Side-chain replacements in a minibinder against arsenate reductase

The target is arsenate reductase (glutaredoxin) from Gammaproteobacteria.

Target sequence: MVDRTMRVEIWHRPTCSNSRGALEIILEAGIEPVIVDYVNNPPDKTRLKKAIKDAGLRVRDAIRSKEPEYQAQGLDDPTLSDDALLQAMVRTPKLINRPFVFTAKGTRLCRPPETVLEIL

Starting binder sequence: SLREAIEYARAYAIDDQDAMDELRELLRDPRMSRYKRRRYRRRLRSDRREYRMMRRILRYLERIEAEMQ

A model of the two together, with the target as the first chain:
């Protein structure tokens, strides 16, 4: 039984079908999430690092390599530290893969969108 | 502006292609439940339809931009 008063936060990008799909699932569950426009209101490095860790990901799993900025900043270099990648993601928030969803039950990068059901 | 519309359409199309690629990879798993497989195929079809529409819009917008230069 989904708690409709559950606090849910989603780092949302309207161009992304995974982001739209995850939001749709949350709304269909009767939950009004906090929708964060993370491209224009990015997390700081500490928040981003925690989100990635809580989602069970490596930093490279959370960086969006299909963004033009990925190649432009040379981020495919395997010698780059996690800290360097995190700094790049904070400076260029489009590089943060999406959608991250946060609930009391955990954190997930919801690709595909149905992953969000694990934490609702 | 026209440039903003073009950049938005490009981002949208790239994101749909990425989602389709991810779904195709997931659908290679033979152990996936019948329910999940059906749901992911439906999502793939929806993403493909959006992608084709956005590509058409993008080509139109790019043509307008070229004619203005």

All structures and effects on binding described here are computed predictions, not measurements.

1. L26D in the binder gives a mutant predicted to bind more poorly than the starting design. L26, in the binder's first helix, rests against P112 in a target loop, whereas aspartate only grazes it. A proline ring offers a nonpolar surface, which probably suits leucine better than a short, charged side chain. The hydrogen bond from binder E22 to target N18 and the salt bridge from binder R39 to target E114 also disappear. The starting design remains the current lead.

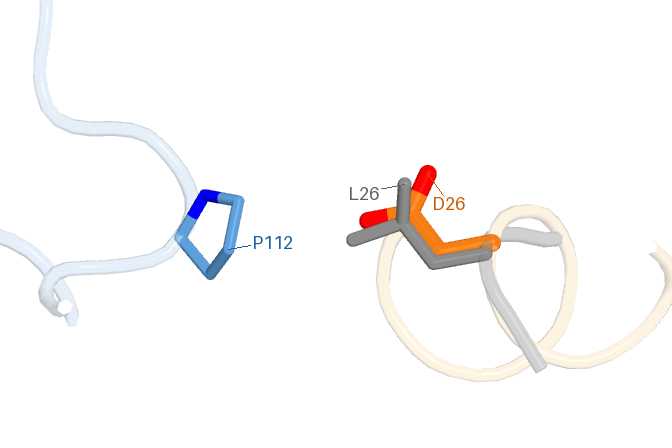
L26D beside target P112, with the old side chain in gray, the new one in orange and the target in blue. These views use one predicted model apiece and draw its polar contacts as dashes; the text follows the consensus of the predictions, so the two can differ.

2. After I64V, predicted binding is essentially unchanged. Position 64 lies in the binder's second helix, and neither isoleucine nor the smaller valine keeps up any contact with the target, which probably explains the indifference. Binder D47 loses its hydrogen bond to target S17 without evident net cost. The replacement is not kept.

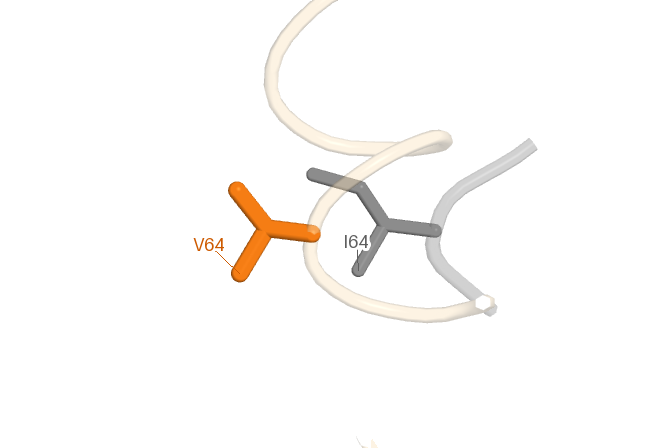
I64V, with no target residue near enough to be shown.

3. A11E is a predicted gain for binding. Alanine, in the first helix, scarcely reaches target R13 and T15. Glutamate forms salt bridges with target R13, K94 and R98, and both lies against and hydrogen-bonds to target T15. Placing a carboxylate among these basic side chains appears to outweigh its closeness to the like-charged target E67. Elsewhere, binder D15 is no longer near that acid, and binder R43 adds packing against target E114. The mutant becomes the current lead.

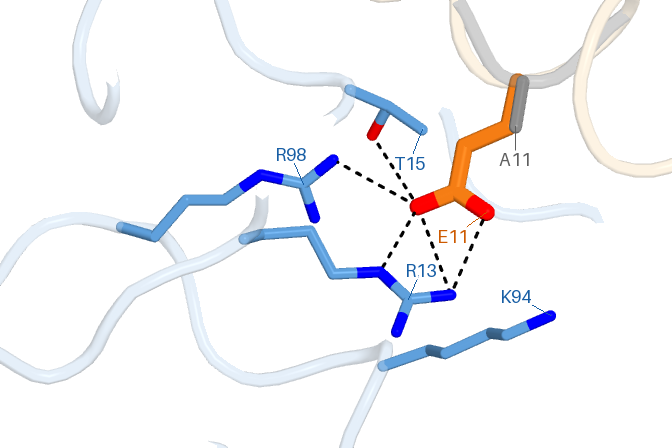
A11E with target R13, T15, K94 and R98.

4. Against the target, the R43Y mutant is predicted to perform far worse than the current lead. R43, in the binder's second helix, lies across P113 and E114 of a target helix and pairs its positive charge with that glutamate. Tyrosine makes only glancing contact with target E114, so the loss of both ion pair and packing is a plausible cause. Binder Y40 gains a hydrogen bond to target E114, while binder E22 loses its bond to target N18. Arginine stays.

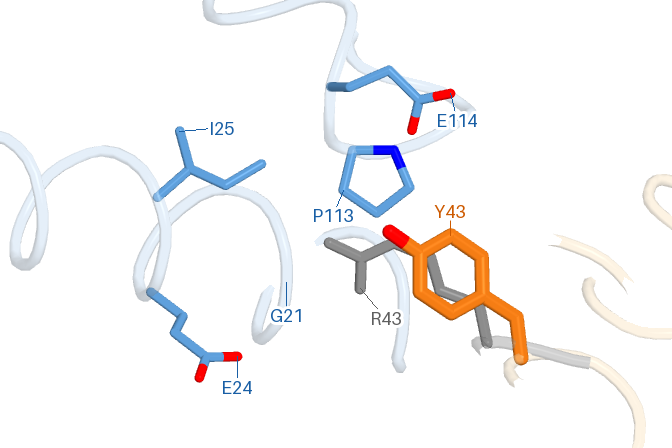
R43Y with target G21, E24, I25, P113 and E114.

5. With D15W+A19H, the design is expected to be a far poorer binder than the current lead. Both positions are in the first helix. Binder D15 sits against target T15 and C16, hydrogen-bonds to the threonine and forms salt bridges with target R64 and R98, while binder A19 just brushes target S17 and N18. The mutant cannot be placed reliably on the target, so its contacts are unknown. Removing the carboxylate or crowding the interface with rings could each be responsible, and the two replacements cannot be judged separately. Neither is kept.

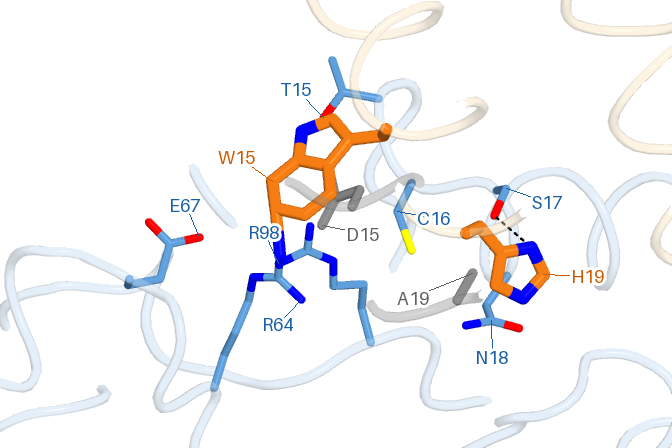
D15W+A19H with target T15, C16, S17, N18, R64, E67 and R98.

6. Binding after Y12V+R43Y is predicted to be reduced. In the first helix, binder Y12 touches target T15 and R20 and hydrogen-bonds to the arginine; valine retains only the threonine contact. Binder Y43 this time settles against target P112 and P113 and hydrogen-bonds to the backbone of target E114, but it cannot supply arginine's salt bridge. Binder E11 also loses its pairing with target R98. Mutant 4 makes R43Y the likelier culprit, although this pair does not isolate the effect of valine. The current lead stands.

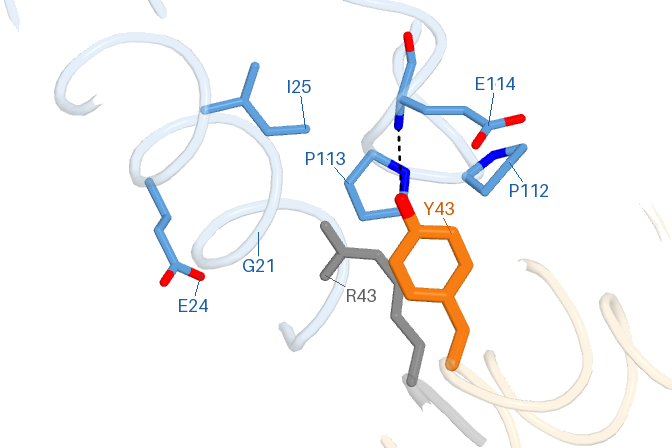
R43Y in the Y12V+R43Y mutant, with target G21, E24, I25, P112, P113 and E114.

7. R43H is a loss for modelled binding. Histidine hydrogen-bonds to target E114 but gives up arginine's salt bridge and its packing against target P113 and E114. Binder Y40 also ceases to lean on that glutamate. Histidine is shorter than arginine and mostly uncharged at neutral pH, which suggests that a hydrogen bond alone cannot stand in for a long, cationic side chain here. R43 is retained.

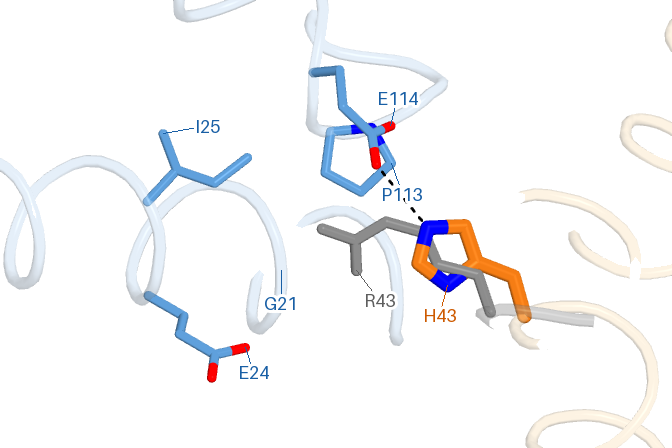
R43H with target G21, E24, I25, P113 and E114.

8. The E11S mutant is computed to perform worse against the target than the current lead. Serine, like the original alanine, makes only marginal contact with target R13 and T15. The salt bridges to target R13, K94 and R98 vanish, as does the hydrogen bond to the threonine. Taken with mutant 3, this implies that polarity is not enough and that the site rewards glutamate's reach and charge. E11 stays in the binder.

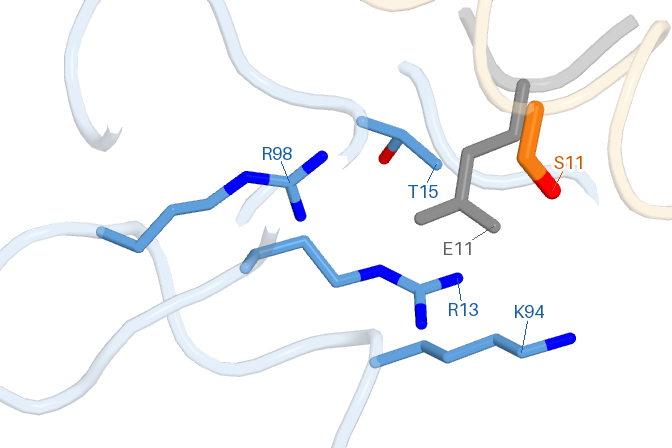
E11S with target R13, T15, K94 and R98.

9. Y12V alone is predicted to make a better binder than the current lead. Valine stays against target T15 but gives up tyrosine's packing and hydrogen bond with target R20, so the contacts do not explain the gain. The bond from binder E22 to target N18 is lost too, as in several poorer mutants, and therefore seems dispensable. The result also points to R43Y as the liability in mutant 6. The current lead now carries A11E+Y12V.

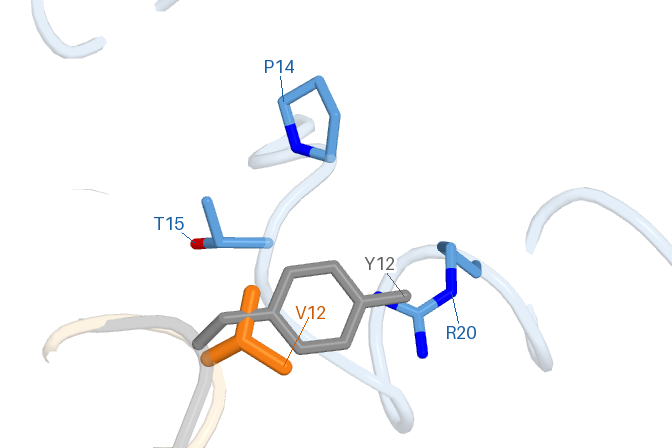
Y12V with target P14, T15 and R20.

10. After E50N, predicted binding falls. E50, in the binder's second helix, forms a salt bridge with R20 on a target helix, whereas asparagine hardly meets that residue. The shorter, neutral amide is probably a poorer partner for the arginine. A salt bridge gained between binder D18 and target K66 does not make up the difference, and the replacement is dropped.

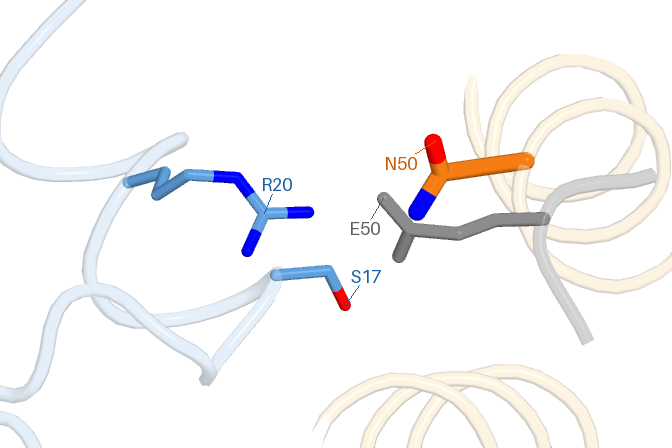
E50N with target S17 and R20.

11. R31G is binding-neutral in the prediction. The position lies in a binder loop and has no lasting contact with the target as either arginine or glycine. Even a large change in size and charge seems to matter little at a site that does not engage the target. The current lead keeps R31.

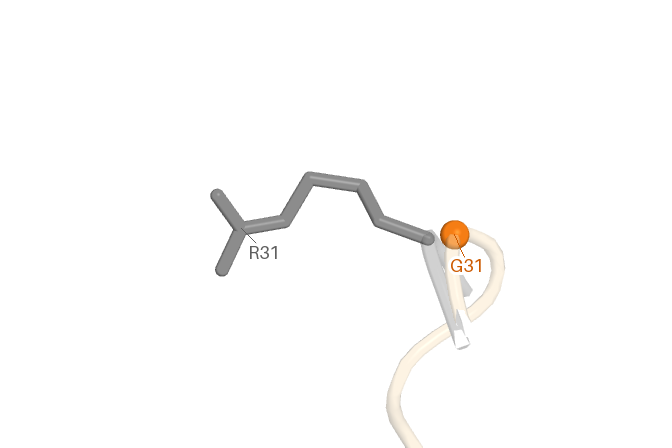
R31G, with no target residue close enough to appear.

12. Against the target, the Y8W+R43Y mutant is expected to perform worse than the current lead. In the first helix, binder Y8 rests on target T15, and the broader tryptophan ring covers target P14 as well. Binder E11 also picks up its salt bridge to target K94, a contact that comes and goes among the models. Binder Y43 lies against target P112 and P113 but has no ion pair with target E114. That loss probably dominates, leaving tryptophan's own effect unresolved. The pair is not adopted.

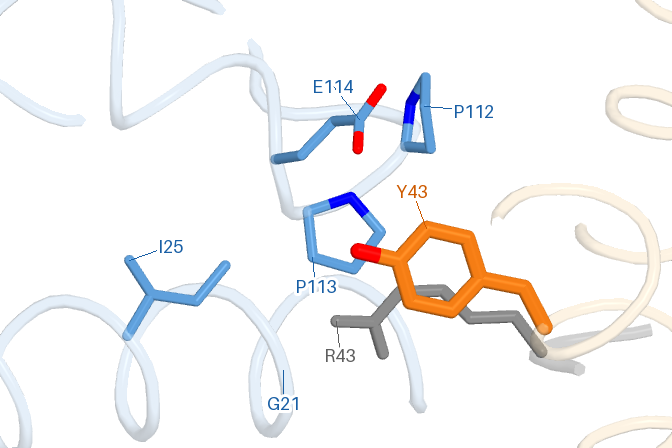
R43Y in the Y8W+R43Y mutant, with target G21, I25, P112, P113 and E114.

13. E50D is predicted to yield a poorer binder than the current lead. Aspartate preserves both the negative charge and the salt bridge to target R20, so the contacts offer no direct explanation. Because aspartate and asparagine are each a methylene group shorter than glutamate, one reasonable inference is that length matters for meeting the arginine in a favorable geometry. Glutamate is kept.

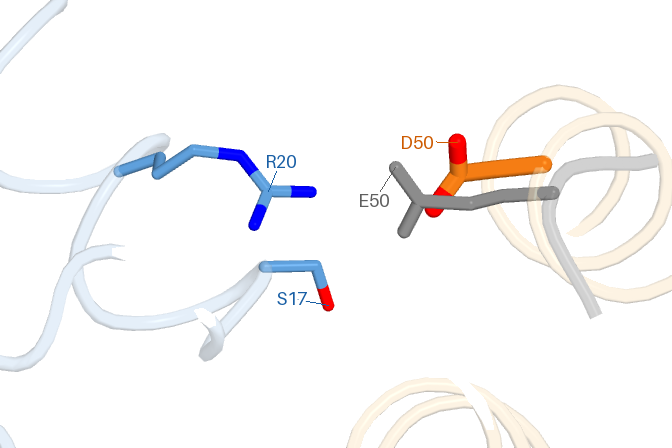
E50D with target S17 and R20.

14. Binding after Q17D+R43Y is computed to be weaker. Q17, in the binder's first helix, has no persistent target contact, while aspartate there forms a salt bridge with K66 in a target loop. Binder E11 again gains its pairing with target K94. However, binder Y43 trades the ion pair with target E114 for contact with only target P112 and P113, and binder L26 comes away from target P112. As before, losing the arginine is the probable cause. The current lead is unchanged.

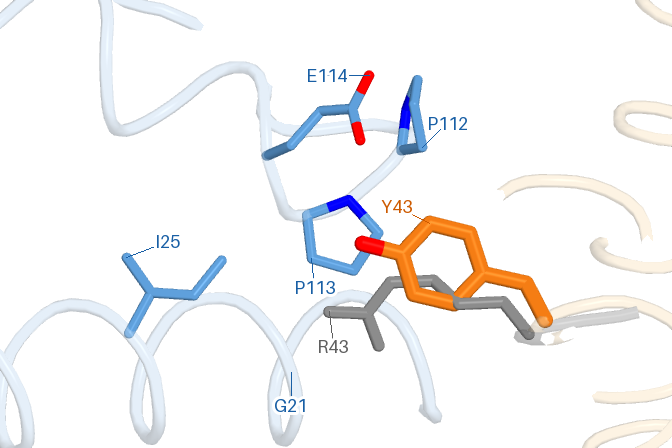
R43Y in the Q17D+R43Y mutant, with target G21, I25, P112, P113 and E114.

15. Y8W+Q17D is a gain for predicted binding. Binder W8 extends tyrosine's contact with target T15 to target P14, and binder D17 pairs with target K66 where glutamine had no steady partner. In addition, binder I14 now nestles against target K66 and P68, and binder E11 bridges to target K94. Wider nonpolar contact and better charge matching may both help, but neither replacement is tested alone. Their success together supports blaming R43Y in mutants 12 and 14. Both enter the current lead.

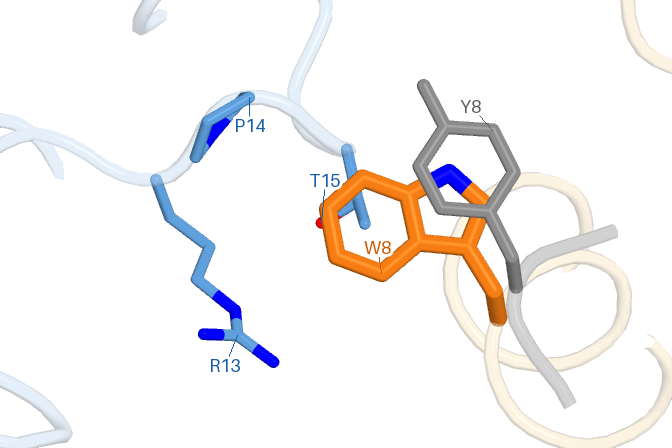
Y8W in the Y8W+Q17D mutant, with target R13, P14 and T15.

16. The E11Q+D15N mutant is predicted to perform far worse than the current lead. Each replacement turns an acid into an amide of nearly the same shape. Binder Q11 retains only packing against target T15. Binder N15 still touches target T15 and C16 and hydrogen-bonds to target T15 and R98, but the salt bridges from these positions to target R13, R64, K94 and R98 are gone. Binder I14 and D17 lose their contacts as well. Negative charge thus appears central here, though the share of each position is unknown. Both acids stay.

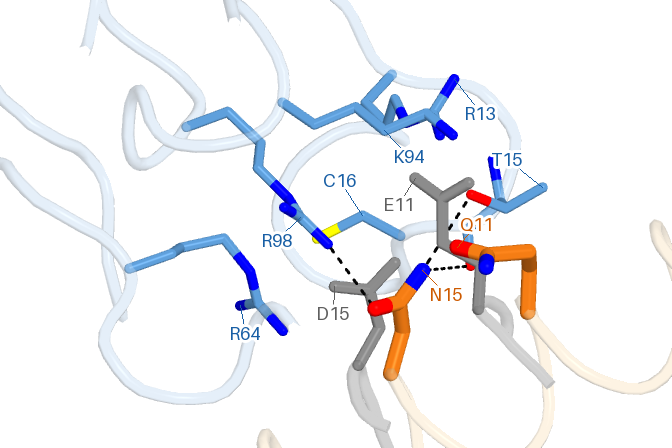
E11Q+D15N with target R13, T15, C16, R64, K94 and R98.

17. D17Q+D47H is expected to give a much poorer binder than the current lead. Restoring glutamine at binder position 17 removes the salt bridge to target K66. In the second helix, binder H47 keeps aspartate's hydrogen bond to target S17 and adds packing against it. Elsewhere, binder E11 parts from target K94 and binder I14 from target P68. Taking two acids away from a largely basic site may explain the drop, but it cannot be assigned to either replacement alone. Neither is carried forward.

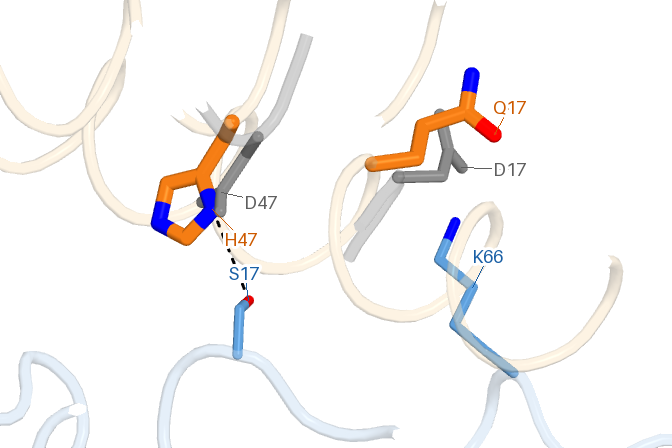
D17Q+D47H with target S17 and K66.

The best design overall is mutant 15, which carries Y8W+A11E+Y12V+Q17D and is predicted to bind far better than the starting design, with a confidently modelled interface.

Final binder sequence: SLREAIEWAREVAIDDDDAMDELRELLRDPRMSRYKRRRYRRRLRSDRREYRMMRRILRYLERIEAEMQ

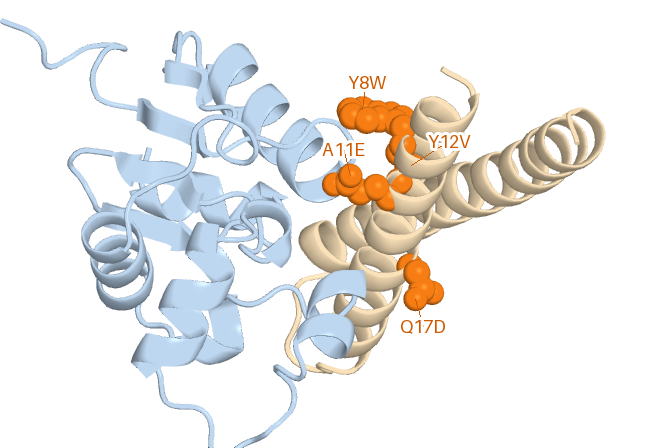
The whole final complex, with the target in pale blue, the binder in pale orange and the side chains that differ from the start as orange spheres.

For this target, the predictions favor a binder with an acidic first helix. Binder E11 and D15 address target R13, R64, K94 and R98, while binder D17 and D21 pair with target K66, and binder D18 and E22 with target R111. Nonpolar side chains complete this face: binder W8 on target P14 and T15, binder V12 on target T15, binder I14 on target K66 and P68, and binder L26 on target P112. Valine is preferred to tyrosine at position 12, and the support for W8 and D17 applies to them as a pair.

On the second helix, the predictions favor arginine at position 43 facing target E114, supported by binder R39 and Y40, and glutamate at position 50 facing target R20, with binder D47 retained beside target S17. They disfavor stripping the acids from positions 11 and 15, aspartate at 26, tyrosine or histidine at 43, a shorter side chain at 50, and the combinations D15W+A19H and D17Q+D47H.